# Fitting a minibinder to an iron-molybdenum cofactor biosynthesis domain

A phenylalanine projects from a helix of the target, and binder side chains gather around its ring. The target is a dinitrogenase iron-molybdenum cofactor biosynthesis domain-containing protein from Lentisphaerota, and its designed partner is a 69-residue minibinder. Nothing here is measured: all structures and outcomes are computed predictions.

Target sequence: MITLALPIWQGRLSPVFDFCTAVQLYSYCDGVFSAGARLEFVSQDAYGRAALLRGAGVRVLLCGAVSRAHQFALRQAGIELHSHICGEPSALLQAYAAGELHDFRMPGCGRGMRRGCGRGQGRGGRGPGGGRRGAAF

Starting binder: MPRIWVPYEFYEDVKQQIKESGVIHIIERRLSPNAVVLRVERPDGETYEFIFGDDEDFPEELVEEEFYQ

In silico complex, binder last:
Amino acid sequence: MITLALPIWQGRLSPVFDFCTAVQLYSYCDGVFSAGARLEFVSQDAYGRAALLRGAGVRVLLCGAVSRAHQFALRQAGIELHSHICGEPSALLQAYAAGELHDFRMPGCGRGMRRGCGRGQGRGGRGPGGGRRGAAF
Amino acid sequence: MPRIWVPYEFYEDVKQQIKESGVIHIIERRLSPNAVVLRVERPDGETYEFIFGDDEDFPEELVEEEFYQ
């Protein structure tokens, strides 16, 4: 059994994790997802939120955009993070089970990963290059 | 100050989500029809900067902190 958390906003995956107030929990067992409790955050702190998820038994988090501070805290808590994705919860859960979450990456939620385009050319886009990290902090 | 890049198509949704979270204020700077920066101050004093845009190379100029002042 695997416990997943998805922050839901207006019926879909929340576009930003750092500002979500709660997550919906799901259990995955034997190919079946079951909706669980809704877990409300009581802290805005990244480590506090990661600890709350860990204490609730969350192993996997699916979310939209997320700050580096939250990414680090979640990974330190041992949570498998799939970020910068979007879509409806049921579709995302099925994609997780099928190993197809890459089709739901922002922007366009699957638009840039149509068949074949994953040859690095399609949308790895500028793959290597891309700007320099001006090291935003 | 945490920075979060978000594709522009989510700008209105993210702005609404931010407002619903109870922030102190939002300062918005539009750079082009499809590029906006929001600076957001939360009640705990933390300031966030959201960079909305669709060009993978777009944030590069923003991280150099060049402004047209």

The phenylalanine is target Phe19, surrounded at the start by binder Ile18, Val40, Arg42, Tyr48 and Phe50. The binder's first helix lies along target Trp9, Pro15 and Val16, while its first strand reaches target Ser67, Met106 and Pro107.

Each round makes substitutions in the best binder so far, called the reference, and compares the variant with it.

## The first strand and first helix

Where does I4R+V14W stand against the reference in predicted binding? Far behind. Binder Ile4, on the first strand, rests against target Asp18, Ala65 and Ser67, and binder Val14, on the first helix, against target Pro15 and Val16. With both enlarged, the binder cannot be placed reliably. Crowding is a plausible cause, though either substitution could be responsible. Neither is kept.

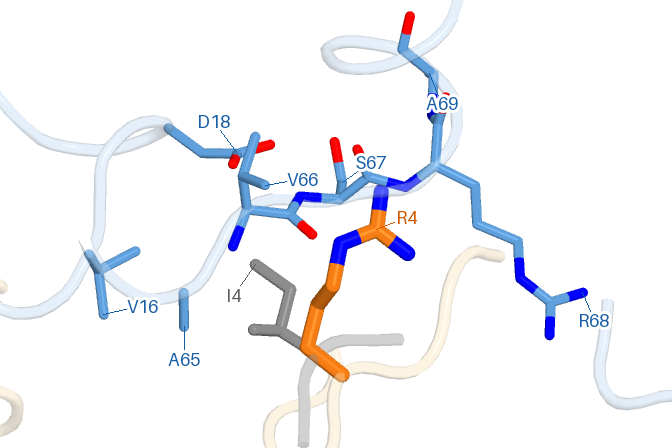
I4R near target Asp18, Ala65 and Ser67, with the variant laid onto the earlier pose, the old side chain gray, the new one orange and target residues blue. Each close-up shows one of several predicted models, with close polar atoms joined by dashes; the discussion ignores those that don't recur across predictions.

Is Q16L good or bad for predicted binding? Neither. Gln16, on the binder's first helix, lies against target Trp9, and leucine does the same. The indole ring seems to accept either a polar or a hydrophobic neighbor here. The starting design remains the reference.

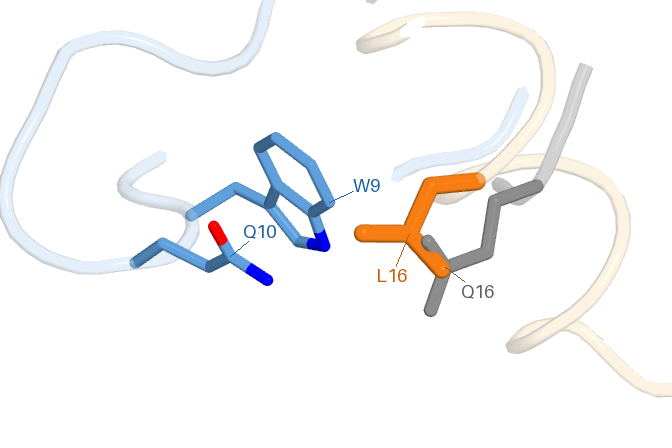
Q16L beside target Trp9 and Gln10.

Is P2H predicted to be deleterious? No, it is advantageous. Pro2, on the binder's first strand, only grazes target Ser67, while histidine grazes both Ser67 and Ala69. The binder shifts, its Tyr48 gains a hydrogen bond to target Asp18, and its Ile4 leaves target Asp18 and Ala65. Since histidine touches so lightly, the benefit may come from this reseating. P2H is carried forward.

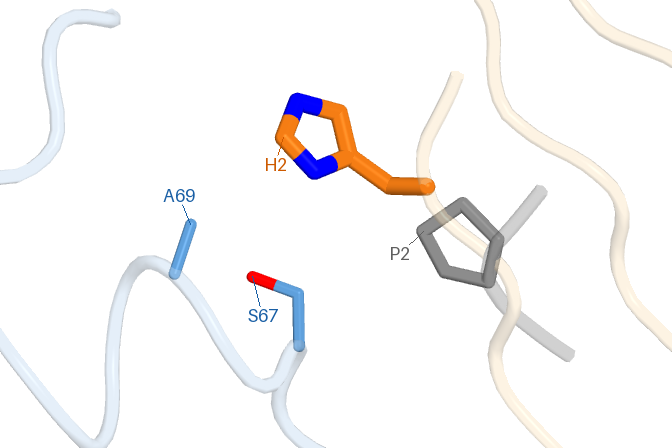
P2H beside target Ser67 and Ala69.

How is modelled binding affected by V14L? Negatively. Leucine on the binder's first helix meets target Pro15 and Val16 just as valine does, but the pose moves and binder Gln17 loses its packing against target Pro15. The longer side chain may prop the helix away from the surface. Valine stays.

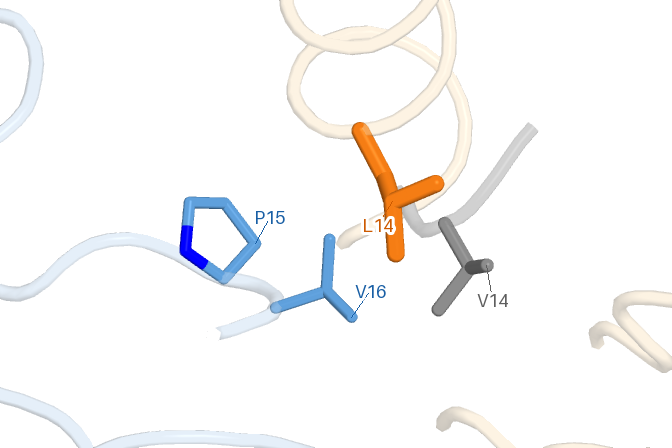
V14L facing target Pro15 and Val16.

## The loop, second helix and strands

Is D55V+E65G expected to weaken binding? No, binding looks unaffected. In the binder's loop, Asp55 lies against target Arg133, whereas valine meets target Phe137. On the second helix, binder Glu65 has no lasting contact, and glycine only brushes target Arg68. The loop's partners belong to a glycine-rich tail, probably too mobile to offer much grip. The pair is set aside.

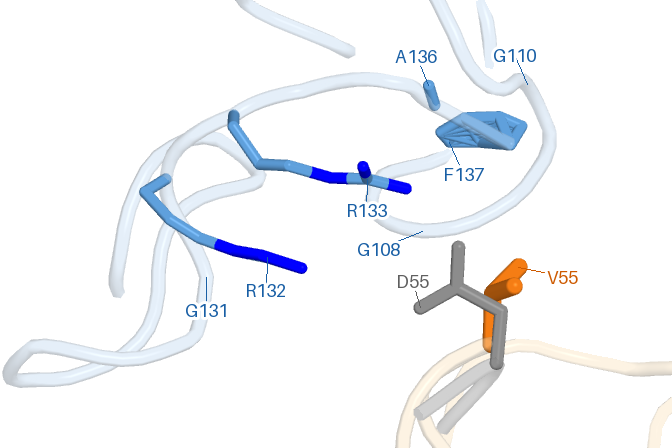
D55V near target Arg133 and Phe137.

Where does the prediction place E60V? Level with the reference. Although the pose moves, neither glutamate nor valine at this position on the binder's second helix holds a contact with the target, which probably explains the indifference. The reference is unchanged.

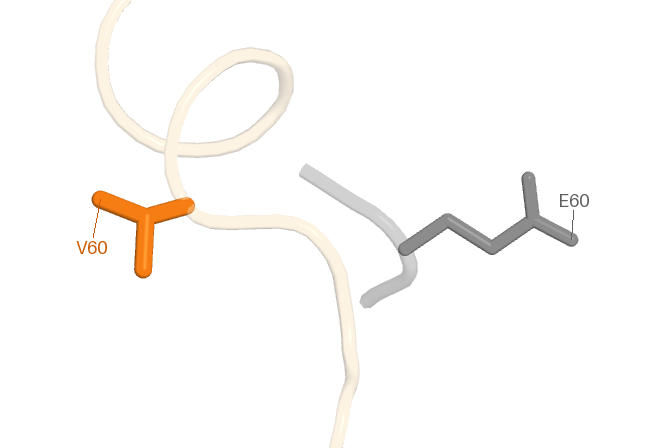
E60V, with the old binder laid onto the new pose and no target residue close enough to draw.

Good or bad for predicted binding: I4S+L62I? Very bad. Binder Ile4 now rests on target Val66 and Ser67, and serine replaces that packing with a hydrogen bond to the Ser67 backbone. Binder position 62, on the second helix, has no steady partner either way. As the pose moves, binder His2 settles on target Ala69 and binder Ser21 on target Phe19, but binder Tyr48 loses its hydrogen bond to target Asp18. Losing isoleucine's hydrophobic bulk is the likelier cause, though this round does not isolate it. Both substitutions are dropped.

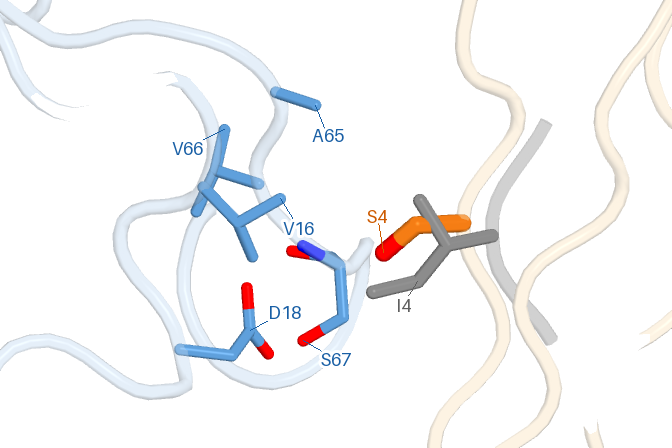
I4S beside target Ala65, Val66 and Ser67.

Is E56Q+E60S deleterious to computed binding? No, it is neutral. Binder loop residue 56 trades a glancing touch on target Arg133 for one on target Gly108, and binder position 60 still has no steady partner. These negative charges appear to matter little, and the reference stands.

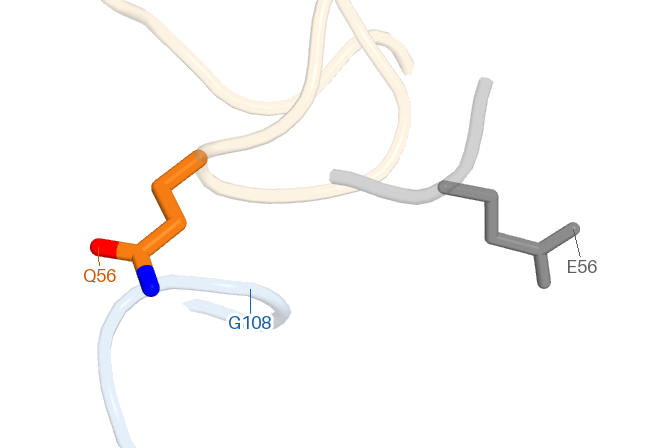
E56Q near target Gly108, with the old binder laid onto the new pose.

How is predicted binding affected by D54N? It isn't, really. Asp54, in the binder's loop, makes no lasting contact, and its uncharged counterpart asparagine just reaches target Pro107 and Gly108. So faint a touch presumably adds little. Aspartate stays.

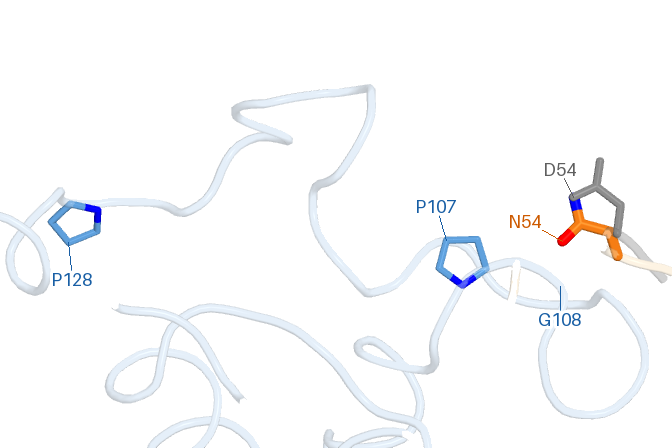
D54N near target Pro107, Gly108 and Pro128.

Does I4Y+F67L weaken predicted binding? Yes, greatly. In the reference, binder Ile4 sits against target Val66 and Ser67, while binder Phe67, on the second helix, has no steady contact. The variant has no trustworthy placement, so its contacts cannot be read. A tyrosine ring may be too large for isoleucine's space, although F67L could also disturb the binder's own fold. Neither is kept.

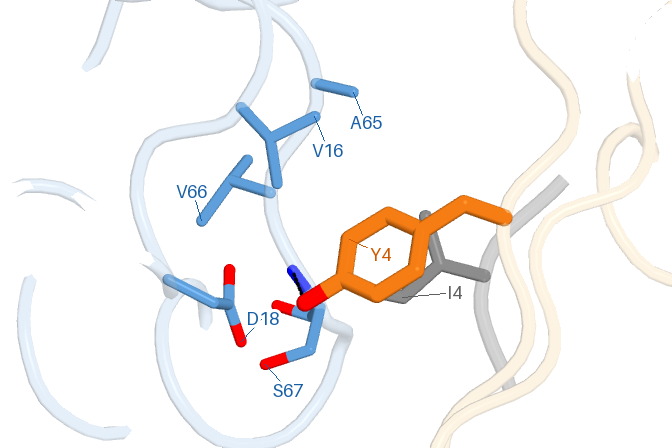
I4Y among target Asp18, Ala65, Val66 and Ser67.

Where does Q16E+Y48Q stand in modelled binding? Far behind the reference. Glutamate at binder position 16 keeps the contact with target Trp9 and adds a hydrogen bond to target Gln10. On the fourth strand, binder Tyr48 lies against target Asp18 and Phe19 and hydrogen-bonds to Asp18, but glutamine retains only Phe19. New packing of binder His2 on target Ala69, and of binder Ile4 on target Asp18 and Ala65, does not compensate. The earlier tolerance of Q16L points toward the lost tyrosine, but the added charge is not ruled out. The pair is discarded.

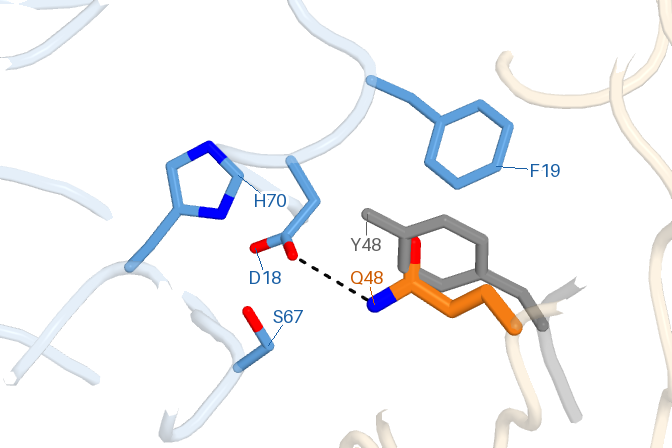
Y48Q beside target Asp18 and Phe19.

## The first helix and the target's prolines

Is E9Q+V14A good or bad for predicted binding? Good. On the first helix, binder Glu9 skims target Pro107, Cys117 and Arg119, whereas glutamine settles against Pro107. Alanine at binder position 14 touches target Pro15 and Val16 more lightly than valine does. In the shifted pose, binder Phe10 gains target Cys117 and binder Gln17 leaves target Pro15. A smaller residue may let the helix seat better, consistent with the V14L setback, but removing the charge could also help. Both substitutions enter the reference.

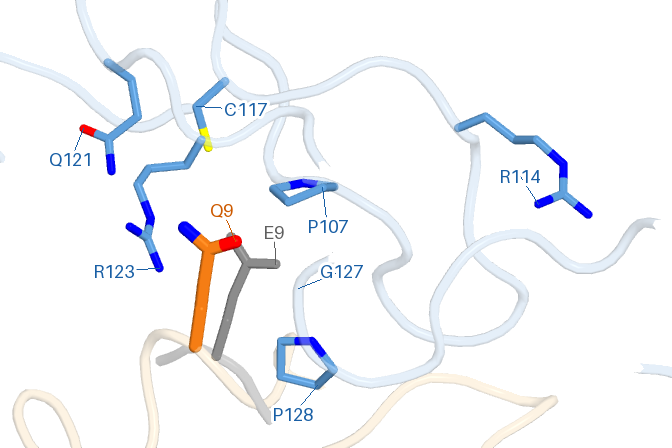
E9Q near target Pro107 and Cys117.

Is Q9A predicted to be deleterious? No, it is neutral. Alanine reduces binder Gln9's packing against target Pro107 to a light touch, and binder Phe10 loses target Cys117. Those contacts thus seem dispensable, suggesting that the previous gain owes more to binder Ala14 or to the removal of glutamate. Gln9 stays in the reference.

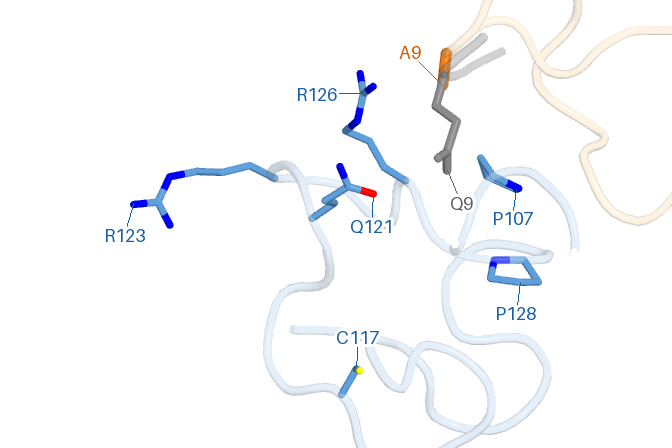
Q9A near target Pro107 and Cys117.

How does D13E affect computed binding? Negatively. Asp13, on the binder's first helix, rests against target Trp9. Glutamate keeps that contact and reaches target Pro15, which binder Ala14 and Gln17 now also press against. These added contacts do not explain the decline, though with charge unchanged, the extra length may be at fault. Aspartate is retained.

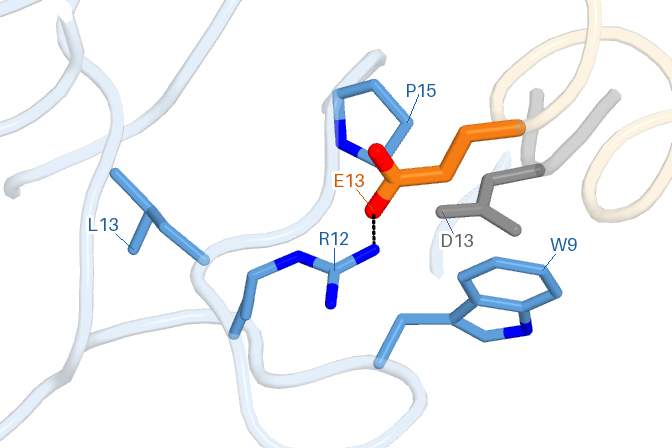
D13E among target Trp9, Arg12 and Pro15.

## Around target Phe19 and Met106, and out to the rim

Is R42V expected to weaken binding? Yes, it is. From the third strand, binder Arg42 lies along target Phe19 and Gln44 and hydrogen-bonds to Gln44 and the backbone of target Asp18. Valine keeps only the Phe19 contact. It has neither arginine's reach nor its side-chain hydrogen-bond donors, which probably accounts for the loss. Arginine stays.

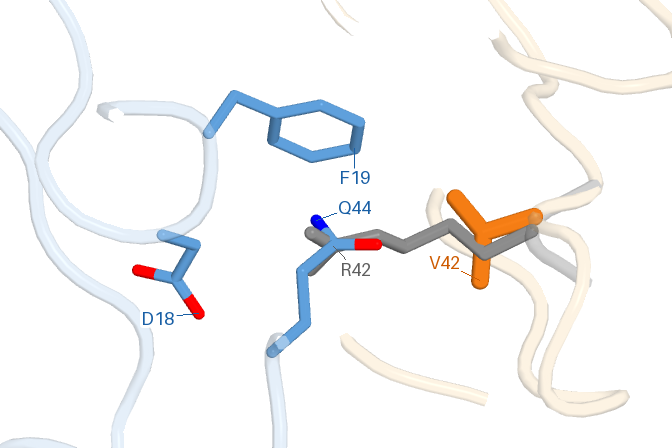
R42V beside target Asp18, Phe19 and Gln44.

Where does the prediction put E20I+R42M? Far behind the reference. On the first helix, binder Glu20 hydrogen-bonds to target Trp9, whereas isoleucine merely leans on it. Methionine at binder position 42 keeps target Phe19 but gives up arginine's hydrogen bonds to target Asp18 and Gln44. Binder Phe10 and Ala14 gain packing on target Pro15, yet binder Gln17 loses its bond to the target Val16 backbone and binder Val40 leaves target Phe19. Hydrophobic contact seems a poor replacement for these polar links, though each substitution's share is unknown. Neither is kept.

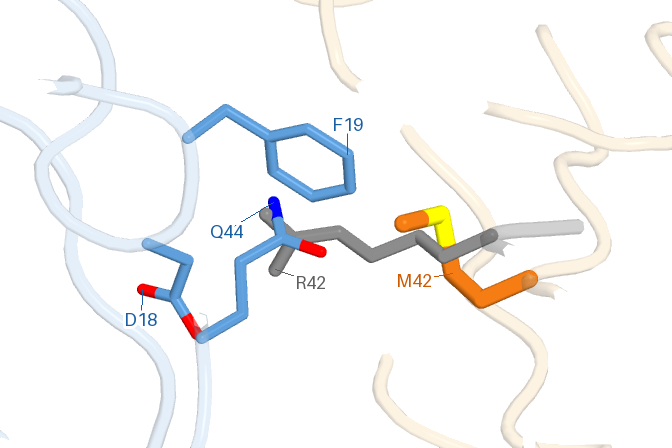
R42M beside target Asp18, Phe19 and Gln44.

Good or bad for modelled binding: F10M+E12R? Good. On the first helix, binder Phe10 touches target Cys86, Met106, Pro107 and Cys117, while methionine keeps only Met106. Binder position 12 has no steady contact before or after, so the contacts alone do not explain the gain. Flexible methionine may ease the shift in pose, or the charge reversal may act at a distance. Both substitutions are carried forward.

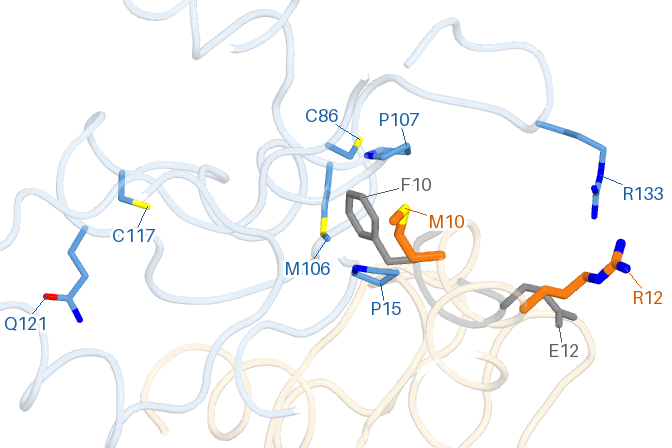
F10M+E12R with target Cys86, Met106, Pro107 and Cys117.

Is Y48W+Q69K deleterious to predicted binding? Yes, it is. Tryptophan at binder position 48 still covers target Asp18 and Phe19 but lacks tyrosine's hydrogen bond to Asp18. At the binder's end, Gln69 brushes target Arg68, and lysine makes no lasting contact. Binder Ile4 gains target Ala65 and Val66, and the backbone of binder Trp5 bonds to target His84, while binder Pro7 leaves target Pro107. The missing hydroxyl is a plausible cause, as with Y48Q, although Q69K may contribute. The pair is dropped.

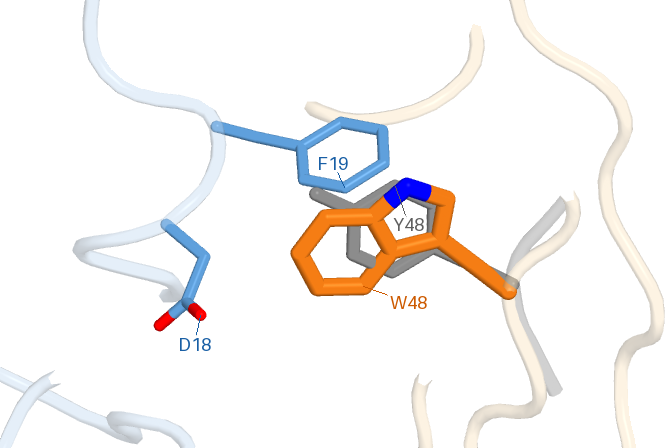
Y48W beside target Asp18 and Phe19, with the old binder laid onto the new pose.

How is predicted binding affected by D55L+F67Y? It isn't, really. Binder loop position 55 has no steady partner with either side chain. On the second helix, binder Phe67 grazes target Arg68 and Cys109, and tyrosine holds neither. Binder Arg42 is also no longer close to the like-charged target Arg49, without evident benefit. Both substitutions appear peripheral, and the reference stands.

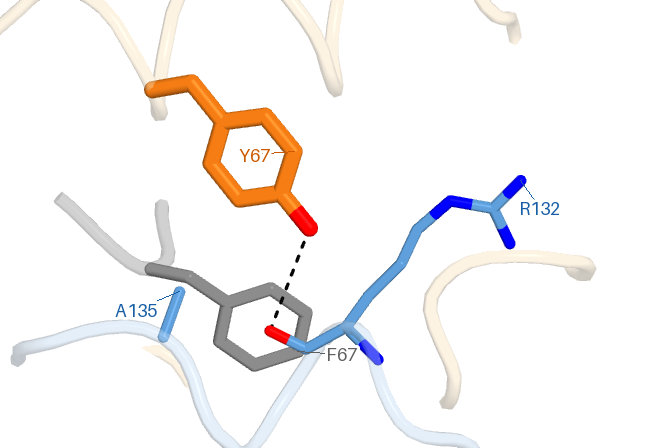
F67Y near target Arg132 and Ala135, with the old binder laid onto the new pose.

## The whole interface

The best design overall carries P2H+E9Q+F10M+E12R+V14A. It is predicted to bind far better than the starting design, and its interface is modelled with confidence.

Final binder: MHRIWVPYQMYRDAKQQIKESGVIHIIERRLSPNAVVLRVERPDGETYEFIFGDDEDFPEELVEEEFYQ

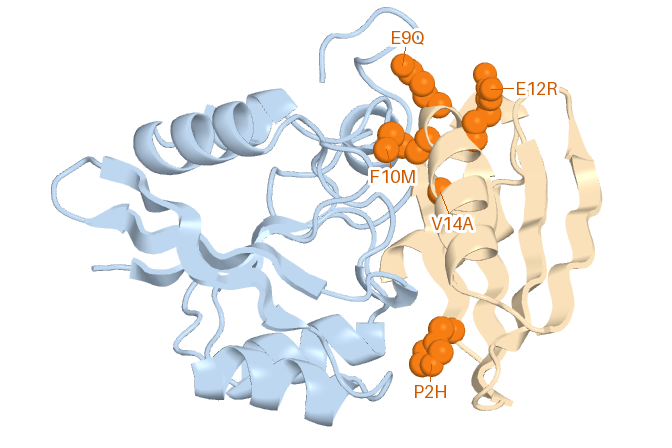
The final complex, with the target pale blue, the binder pale orange and side chains that differ from the start as orange spheres.

The predictions favor a hydrophobic collar around target Phe19, secured by hydrogen bonds. Binder Ile18, Val40 and Phe50 supply packing, though they are never varied. Binder Tyr48 adds a ring whose hydroxyl reaches target Asp18, and binder Arg42 a long side chain that bonds to target Gln44 and the Asp18 backbone. The case for arginine is the more direct, since it is replaced on its own.

Along the first helix, the favored design keeps polar residues of suitable length. Binder Asp13 forms a salt bridge with target Arg12, binder Gln17 bonds to target Ser14 and the Val16 backbone, and binder Glu20 bonds to target Trp9. A small side chain appears to suit binder position 14. Alanine there and methionine at position 10 both belong to improved variants, though each arrives with another substitution.

On the first strand, the predictions favor binder His2 and Ile4 beside target Ser67, with binder Pro7 against target Met106, Pro107 and Cys109. Every variant lacking Ile4 fares far worse, always with a second change present. The substitutions confined to the loop and second helix make little predicted difference.

For better predicted binding, avoid lengthening binder residues 13 and 14, making position 4 polar or much bulkier, or giving up the hydrogen bonds at positions 42 and 48 for packing alone.